# Substitutions in a minibinder against a phage T4 protein

The target is the uncharacterized 17.1 kDa protein of the Gp30-rIII intergenic region of Enterobacteria phage T4.

Target sequence: MSELEIRSNFRWPSCALSNFAQWPFVMDGIQFGGLEGFLQGCKVKNVEQQRRIFGLSGLAAQQAGRSYARAQDRGTLFWLGVPFSRYSPAWKELYTNAYFEAAIQNKGFRDALQASKGKVLKHSIASGLTKDDTILTEAEFIDVLNLLRDSL

Starting binder sequence: MSKELLDYVEAVRAARKEFSEAVEAALRNKGKMSPAEYKEISDRLFEEIYEILERFLKEFAEARREARAR

This is the structural model for those sequences.
């Protein structure tokens, strides 16, 4: 019944559920600084630059990725140089992997997810953005968090 | 953590390891890998992981229904 608005500058557990939260994880032998680094890095075709951005978190990751959004078709993402469609099942499986790995490897993330139980998760800053506007919509973000929270 | 979540993550990790091993094997045999070969192996990985995710979603939904029915 009650809502929990997720934002990086809100009190715990809201800030801890934001993509800006610093939950480092290893996936596919790659070190990620957090979920923002993962998301922004997936926009990058050059593998060396992609790995560097994967290692960033929060604002640094967001700023690094902003320039690539303007230079590339937003419908095409990259995993270690291999292009794939943002609209394909490959994207859903990839970001689901990343969120689950972040939660498995970070107790703080799991604790925040548990603390949010019983609340309707919202991320209103992304409200109104479509799959053409962003690589991860509010619906996609909330859906993966709900799945993860319910799977703990 | 739920058994379904742990099984899912473990299965995905195994699939990615198999991919890494296939790339390494190709590099040992030829010294390099063509873009076409790499894409073929990568496409198989994405397809396999997608099936793992779909199985997880089905199994997780079923486990929740069974728990509520008790």
């Amino acid at each position: 019944m009650s809502e929990l608005e997720i934002r990086s500058n809100f009190r715990w557990p809201s800030c801890a559920l934001s993509n800006f939260a610093q939950w480092p994880f290893v996936m596919d032998g790659i070190q990620f600084g957090g979920l923002e680094g993962f998301l922004q890095g997936c926009k990058v075709k050059n593998v060396e630059q992609q790995r560097r951005i994967f290692g960033l978190s929060g604002l640094a990751a967001q700023q690094a990725g902003r320039s690539y959004a303007r230079a590339q078709d937003r419908g095409t993402l990259f995993w270690l140089g291999v292009p794939f469609s943002r609209y394909s099942p490959a994207w859903k499986e990839l970001y689901t992997n990343a969120y689950f790995e972040a939660a498995i490897q970070n107790k703080g993330f799991r604790d925040a997810l548990q603390a949010s139980k019983g609340k309707v998760l919202k991320h209103s800053i992304a409200s109104g953005l479509t799959k053409d506007d962003t690589i991860l919509t509010e619906a996609e973000f909330i859906d993966v968090l709900n799945l993860l929270r319910d799977s703990l | 953590m739920s058994k379904e979540l742990l099984d899912y993550v473990e299965a995905v990790r195994a699939a990615r390891k198999e991919f890494s091993e296939a790339v390494e094997a190709a590099l040992r045999n030829k010294g390099k890998m063509s873009p076409a070969e790499y894409k073929e192996i990568s496409d198989r990985l994405f397809e396999e992981i997608y099936e793992i995710l779909e199985r997880f979603l089905k199994e997780f939904a079923e486990a929740r229904r069974e728990a509520r029915a008790r």

The 70-residue binder lays two helices across a site that runs from target Asp28, Trp79 and Val82, over a helical stretch from target Pro89 to Ile104, to target Leu147, Asp150 and Ser151. All structures and outcomes here are computed, and none has been checked by experiment.

Each round makes substitutions in the reference, the best design so far, beginning with the starting binder. Residues belong to the binder unless marked as the target's.

## Round 1: tyrosine 38 to isoleucine, isoleucine 49 to asparagine

Tyr38 rests on target Val82, and Ile49 on target Glu93. The pair is predicted to be neutral, so the reference stays. Ile38 keeps the valine contact, and Asn49 adds a hydrogen bond to the glutamate, with no evident net benefit.

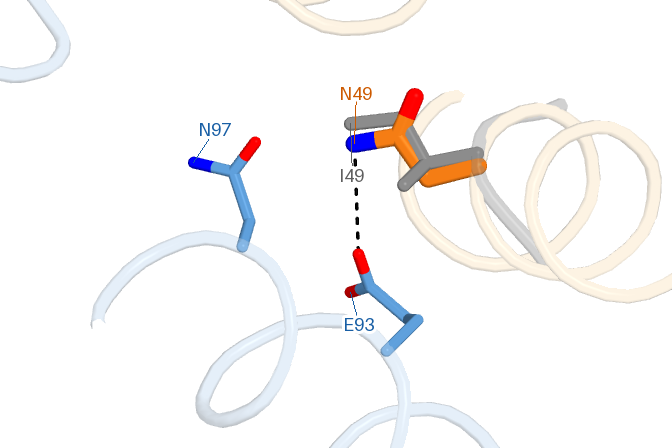
Isoleucine 49 to asparagine, with the old side chain gray, the new one orange, and target Glu93 and Asn97 blue. Throughout, dashed lines are the polar contacts of just the one model drawn; the discussion ignores those that don't recur across predictions.

## Round 2: tyrosine 8 to isoleucine, valine 9 to arginine

Both residues lie against target Phe100, and Val9 also meets target Ile104. The variant ranks far worse and is dropped. It cannot be placed reliably on the target. Losing a ring or bringing charge to this hydrophobic patch could each be responsible.

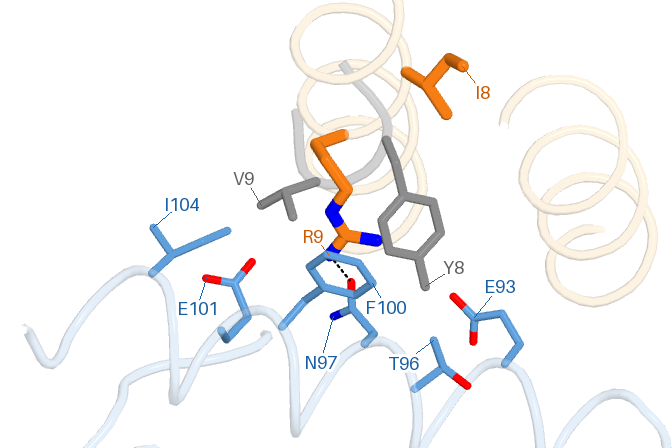
Tyrosine 8 to isoleucine and valine 9 to arginine, near target Phe100 and Ile104.

## Round 3: phenylalanine 46 to glutamine, leucine 53 to glutamine, alanine 67 to arginine

Phe46 touches target Trp79, Ala90 and Glu93, Leu53 shares that glutamate, and Ala67 has no steady partner. This design is expected to be a much weaker binder and is discarded. Its placement is uncertain, perhaps because nonpolar packing is lost.

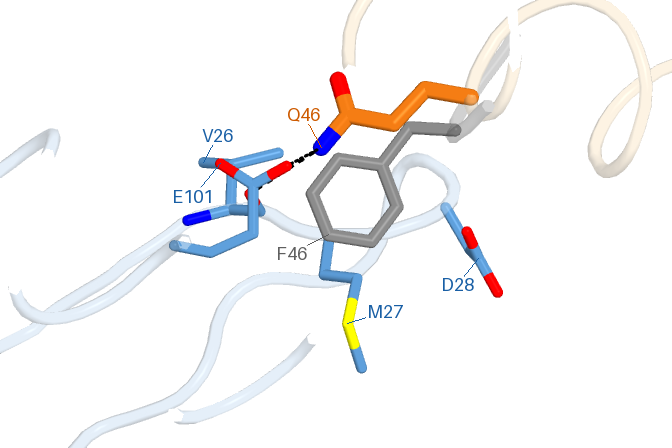
Phenylalanine 46 to glutamine, with the old binder overlaid on the new pose, near target Asp28 and Glu101.

## Round 4: methionine 1 to leucine, tyrosine 38 to leucine

Met1 contacts target Ile104 and Arg110, while Tyr38 meets target Val82. The combination is predicted to be deleterious and is not kept. Leu38 still reaches the valine, but Leu1 loses the arginine, a loss that may contribute.

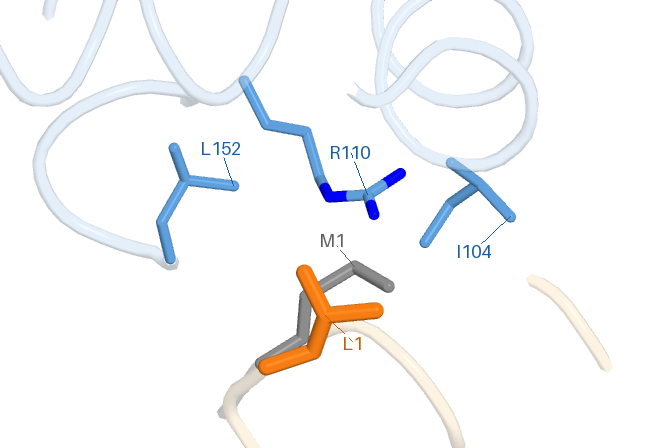
Methionine 1 to leucine, beside target Ile104, Arg110 and Leu152.

## Round 5: methionine 1 to leucine, serine 42 to threonine

Met1 again starts against target Ile104 and Arg110, and Ser42 only grazes target Val82. The result ranks far better and becomes the reference.

Leu1 keeps the arginine contact, and both Thr42 and Phe46 now press on target Val82. Arg64 and Arg68 gain hydrogen bonds near the target's C terminus, while Ser2 loses its own. Threonine's extra methyl group plausibly improves packing around the valine, although it is not tested alone.

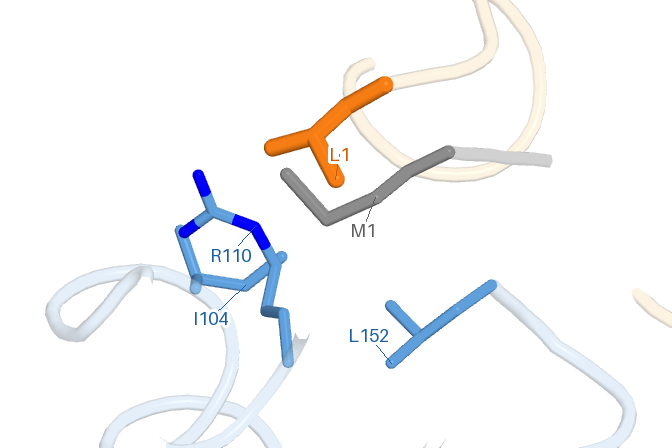
Methionine 1 to leucine, with target Ile104, Arg110 and Leu152.

## Round 6: tyrosine 8 to isoleucine, arginine 16 to lysine

Tyr8 leans on target Phe100, and Arg16 forms a salt bridge with target Asp28. Predicted to be very harmful, the pair is rejected. No dependable pose emerges. Lysine keeps the charge and Ile8 recurs from round 2, so suspicion falls on the missing ring, though arginine's reach may also matter.

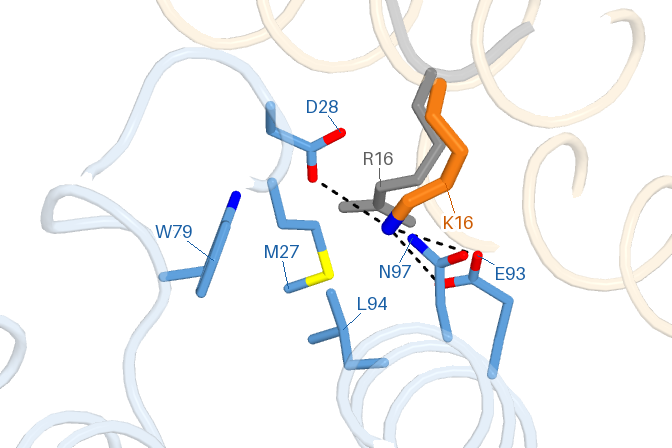
Arginine 16 to lysine, near target Asp28, Trp79 and Asn97.

## Round 7: tyrosine 8 to valine, valine 23 to phenylalanine

In the first helix, Tyr8 meets target Phe100 and Val23 brushes target Val82. A much weaker binder is expected, and the reference holds. Phe23 spreads over target Trp79, Leu80 and Val82, but Val8 has no steady contact and Leu5 leaves target Phe100 and Ile104. The new packing apparently cannot offset these losses.

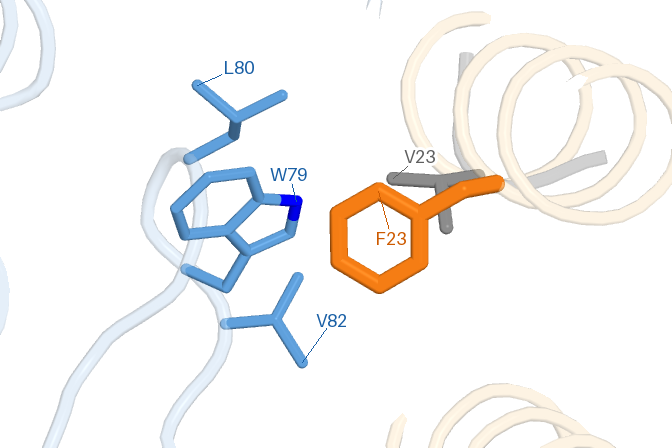
Valine 23 to phenylalanine, beside target Trp79, Leu80 and Val82.

## Round 8: tyrosine 50 to alanine, glutamate 54 to glutamine

Tyr50 covers target Pro89 and Glu93, and Glu54 holds a like charge near that glutamate. The design ranks slightly better, and both substitutions carry forward. Ala50 fits against target Pro89 and Ala90, while Gln54 and Leu53 contact target Glu93. Relief of charge repulsion is a likely contributor.

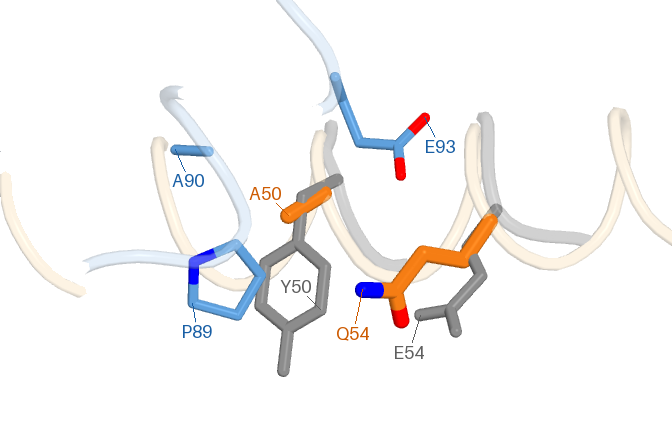
Tyrosine 50 to alanine and glutamate 54 to glutamine, with target Pro89, Ala90 and Glu93.

## Round 9: arginine 16 to isoleucine, leucine 53 to lysine

Arg16 pairs with target Asp28, and Leu53 lies along target Glu93. These changes are predicted to be strongly deleterious and are dropped. The modelled complex is unreliable. Isoleucine cannot form the salt bridge, a possible cause, but Lys53 may share the blame.

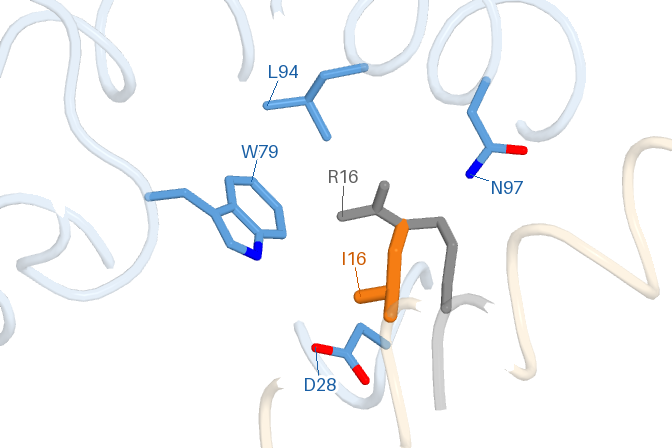
Arginine 16 to isoleucine, near target Asp28, Trp79 and Leu94.

## Round 10: phenylalanine 46 to glutamine, leucine 53 to glutamine

Phe46 now nestles among target Trp79, Val82, Phe84 and Ala90, with Leu53 on target Glu93. The variant ranks worse and is set aside. The binder shifts, leaving Gln46 on target Pro89 and Ala90 and Gln53 just brushing target Leu147. Leu27 and Thr42 lose target Val82. A polar amide probably suits this nonpolar cluster less than a ring does.

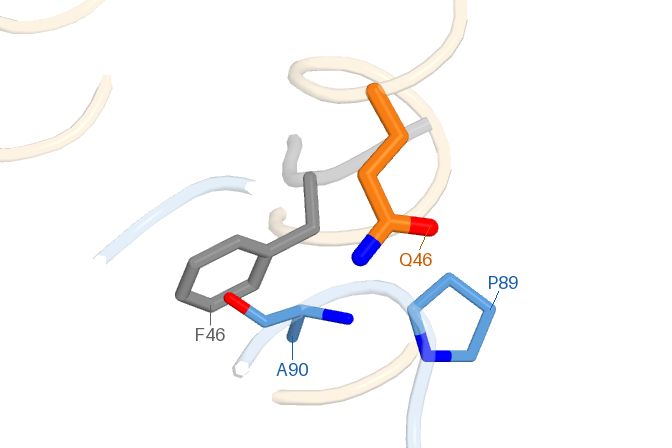
Phenylalanine 46 to glutamine, with the old binder overlaid on the new pose, near target Pro89 and Ala90.

## Round 11: phenylalanine 60 to asparagine, arginine 64 to aspartate

Phe60 touches target Phe100 and Ser151, while Arg64 meets target Asp150 and hydrogen bonds to target Ser151. The pair is predicted to be very harmful, so the reference stands. In a shifted pose, Asn60 only skims the target and Asp64 has no steady partner. Lost aromatic packing and repulsion from target Asp150 are both plausible causes.

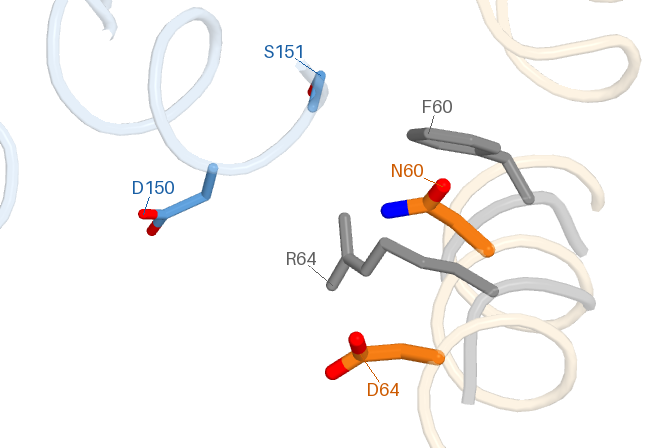
Phenylalanine 60 to asparagine and arginine 64 to aspartate, with the old binder overlaid on the new pose, near target Asp150 and Ser151.

## Round 12: glutamine 54 to arginine, arginine 64 to leucine

Gln54 contacts target Glu93, and Arg64 target Asp150 and Ser151. The ranking hardly moves, and neither change is kept. Arg54 forms no salt bridge with the nearby glutamate. Leu64 rests on the serine, suggesting that a hydrogen bond there is dispensable.

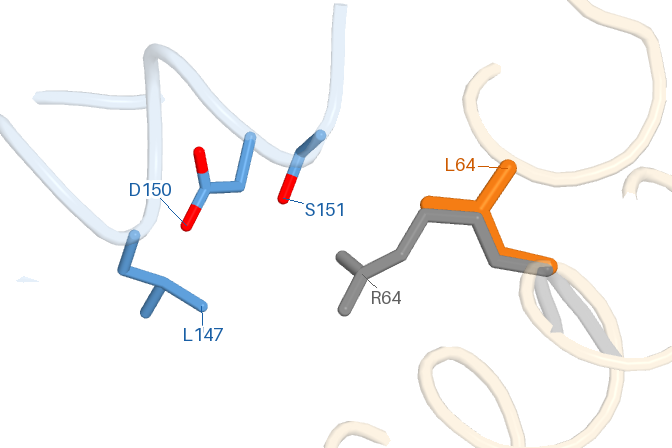
Arginine 64 to leucine, beside target Leu147, Asp150 and Ser151.

## Round 13: glutamine 54 to valine, phenylalanine 60 to glutamine

Gln54 sits on target Glu93, and Phe60 spans target Phe100 and Ser151. This variant is expected to be a far weaker binder and is discarded. The pose moves, and Val54 loses contact. Gln60 hydrogen bonds to the backbone of target Ser151 but misses target Phe100, again suggesting that the ring helps seat the binder.

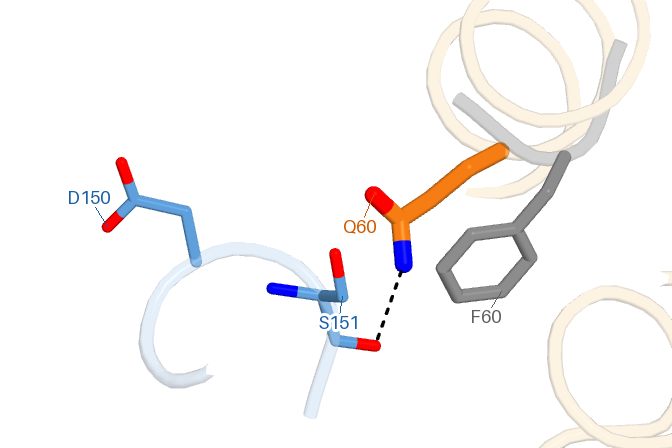
Phenylalanine 60 to glutamine, with the old binder overlaid on the new pose, near target Asp150 and Ser151.

## Round 14: leucine 27 to isoleucine, glutamine 54 to arginine, arginine 64 to leucine

Leu27 touches target Val82, Gln54 target Glu93, and Arg64 target Asp150 and Ser151. The trio is predicted to be harmless but no better, leaving the reference unchanged. Arg54 and Leu64 behave much as before, and Ile27 keeps the valine contact, as seems natural for a similar hydrophobic side chain.

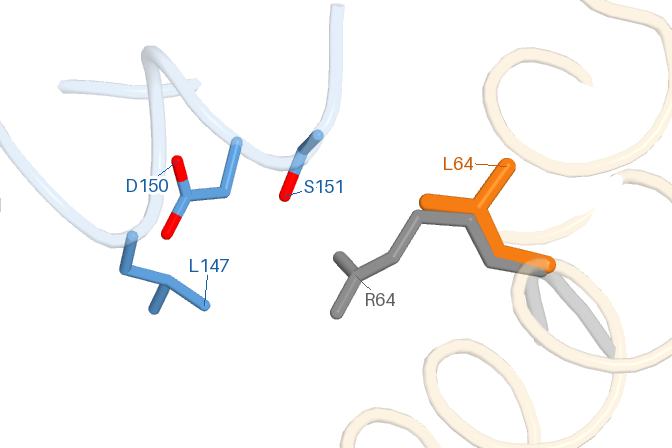
Arginine 64 to leucine, with target Leu147, Asp150 and Ser151.

## Round 15: valine 23 to leucine, glutamine 54 to arginine

Val23 scarcely reaches target Val82, while Gln54 lies against target Glu93. The predicted effect is neutral, and the reference remains. Leu23 closes the gap to the valine as Arg54 loosens contact with the glutamate, so small effects may cancel.

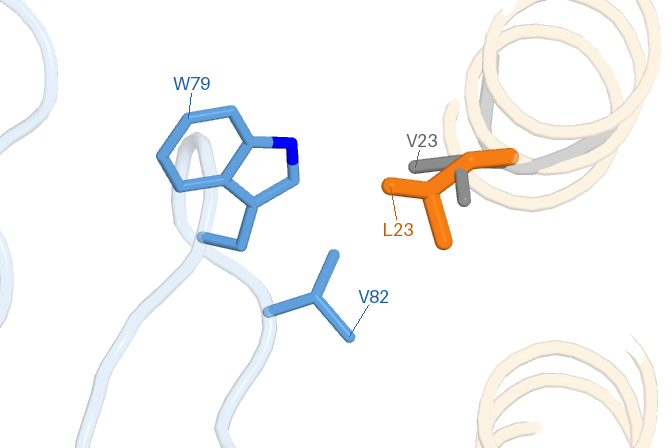
Valine 23 to leucine, beside target Trp79 and Val82.

## Round 16: alanine 36 to glutamate, glutamate 40 to arginine

Neither of these second-helix residues has a steady target contact. The design ranks about the same and is not adopted. The new side chains also stay clear of the target, which probably explains the indifference.

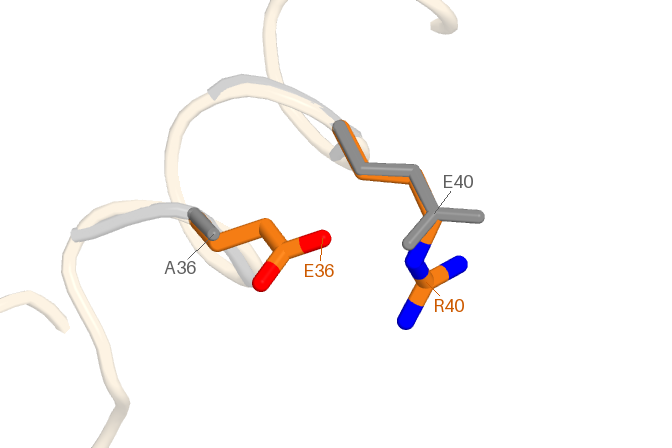
Alanine 36 to glutamate and glutamate 40 to arginine, with no target residue near enough to draw.

## Round 17: leucine 27 to glutamine, phenylalanine 46 to glutamine, phenylalanine 60 to histidine

Leu27 and Phe46 engage the patch around target Val82, and Phe60 meets target Phe100 and Ser151. The variant ranks far worse and is dropped. Both glutamines make only glancing contacts, His60 moves to target Leu147 and Asp150, and Thr42 and Ala50 lose their packing. Added polarity probably undermines two hydrophobic anchors at once.

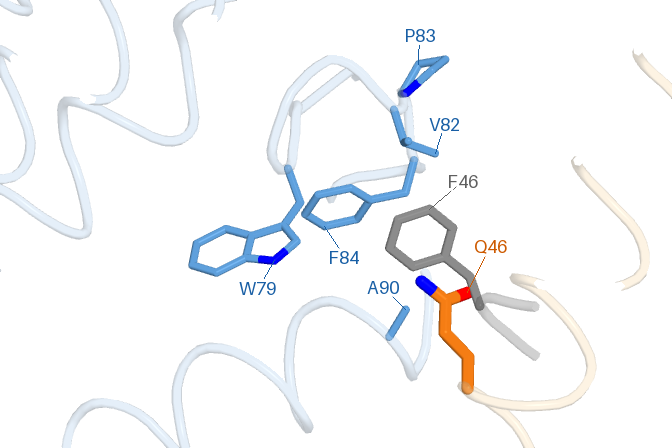
Phenylalanine 46 to glutamine, near target Trp79, Val82, Phe84 and Ala90.

## Round 18: serine 20 to methionine, leucine 53 to glutamine, arginine 64 to leucine

Ser20 grazes target Asp28, Leu53 contacts target Glu93, and Arg64 meets target Asp150 and Ser151. The set is predicted to be slightly beneficial and becomes the reference.

Met20 reaches target Asp28 and Leu80, Gln53 hydrogen bonds to the backbone of target Glu93, and Leu64 rests on target Ser151. The added packing or the new bond may supply the gain. Tolerance of Gln53 here suggests that losing Phe46 is the main cost in rounds 3 and 10.

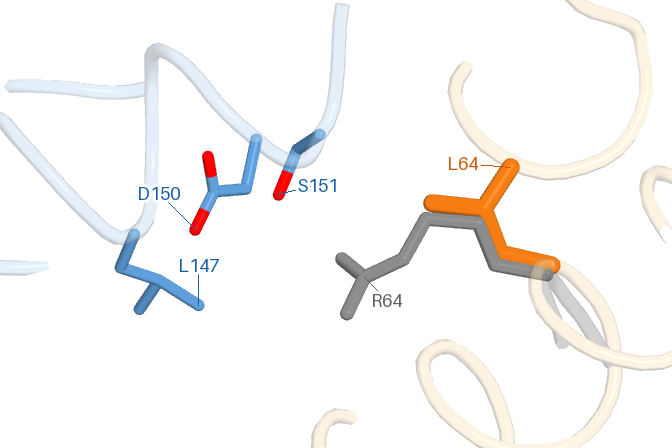
Arginine 64 to leucine, near target Leu147, Asp150 and Ser151.

## The resulting design

The round 18 design is the best overall. It combines the substitutions of rounds 5, 8 and 18, ranks far better than the start, and has a confidently predicted interface.

Final binder sequence: LSKELLDYVEAVRAARKEFMEAVEAALRNKGKMSPAEYKEITDRLFEEIAEIQQRFLKEFAEALREARAR

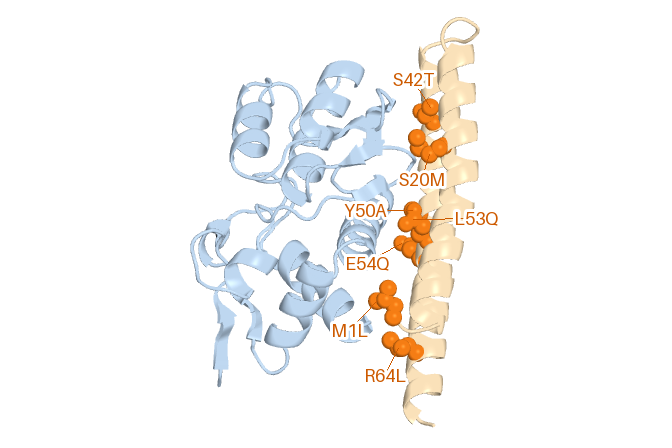
The final complex, with the target pale blue, the binder pale orange and side chains that differ from the start as orange spheres.

## What this target wants from a binder

The predictions favor three aromatic anchors: Tyr8 against target Phe100, Phe46 among target Trp79, Val82, Phe84 and Ala90, and Phe60 beside target Ser151. Every variant replacing one ranks worse, as do both that replace Arg16, the salt-bridge partner of target Asp28. Since the substitutions always come in groups, these individual roles are inferences.

Around the anchors, the favored designs place Thr42 and an aliphatic residue at position 27 on target Val82, Met20 on target Leu80, and a small Ala50 on target Pro89. Near target Glu93, uncharged glutamines fit at positions 53 and 54, while Arg54 brings no evident gain. Position 64 accepts arginine or leucine, and positions 36 and 40 tolerate changes of charge.

The predictions argue against trading the anchor rings for smaller or polar side chains, even when new contacts appear elsewhere. More tentatively, they disfavor charge beside target Phe100 and Ile104, and acidic residues facing target Glu93 or Asp150.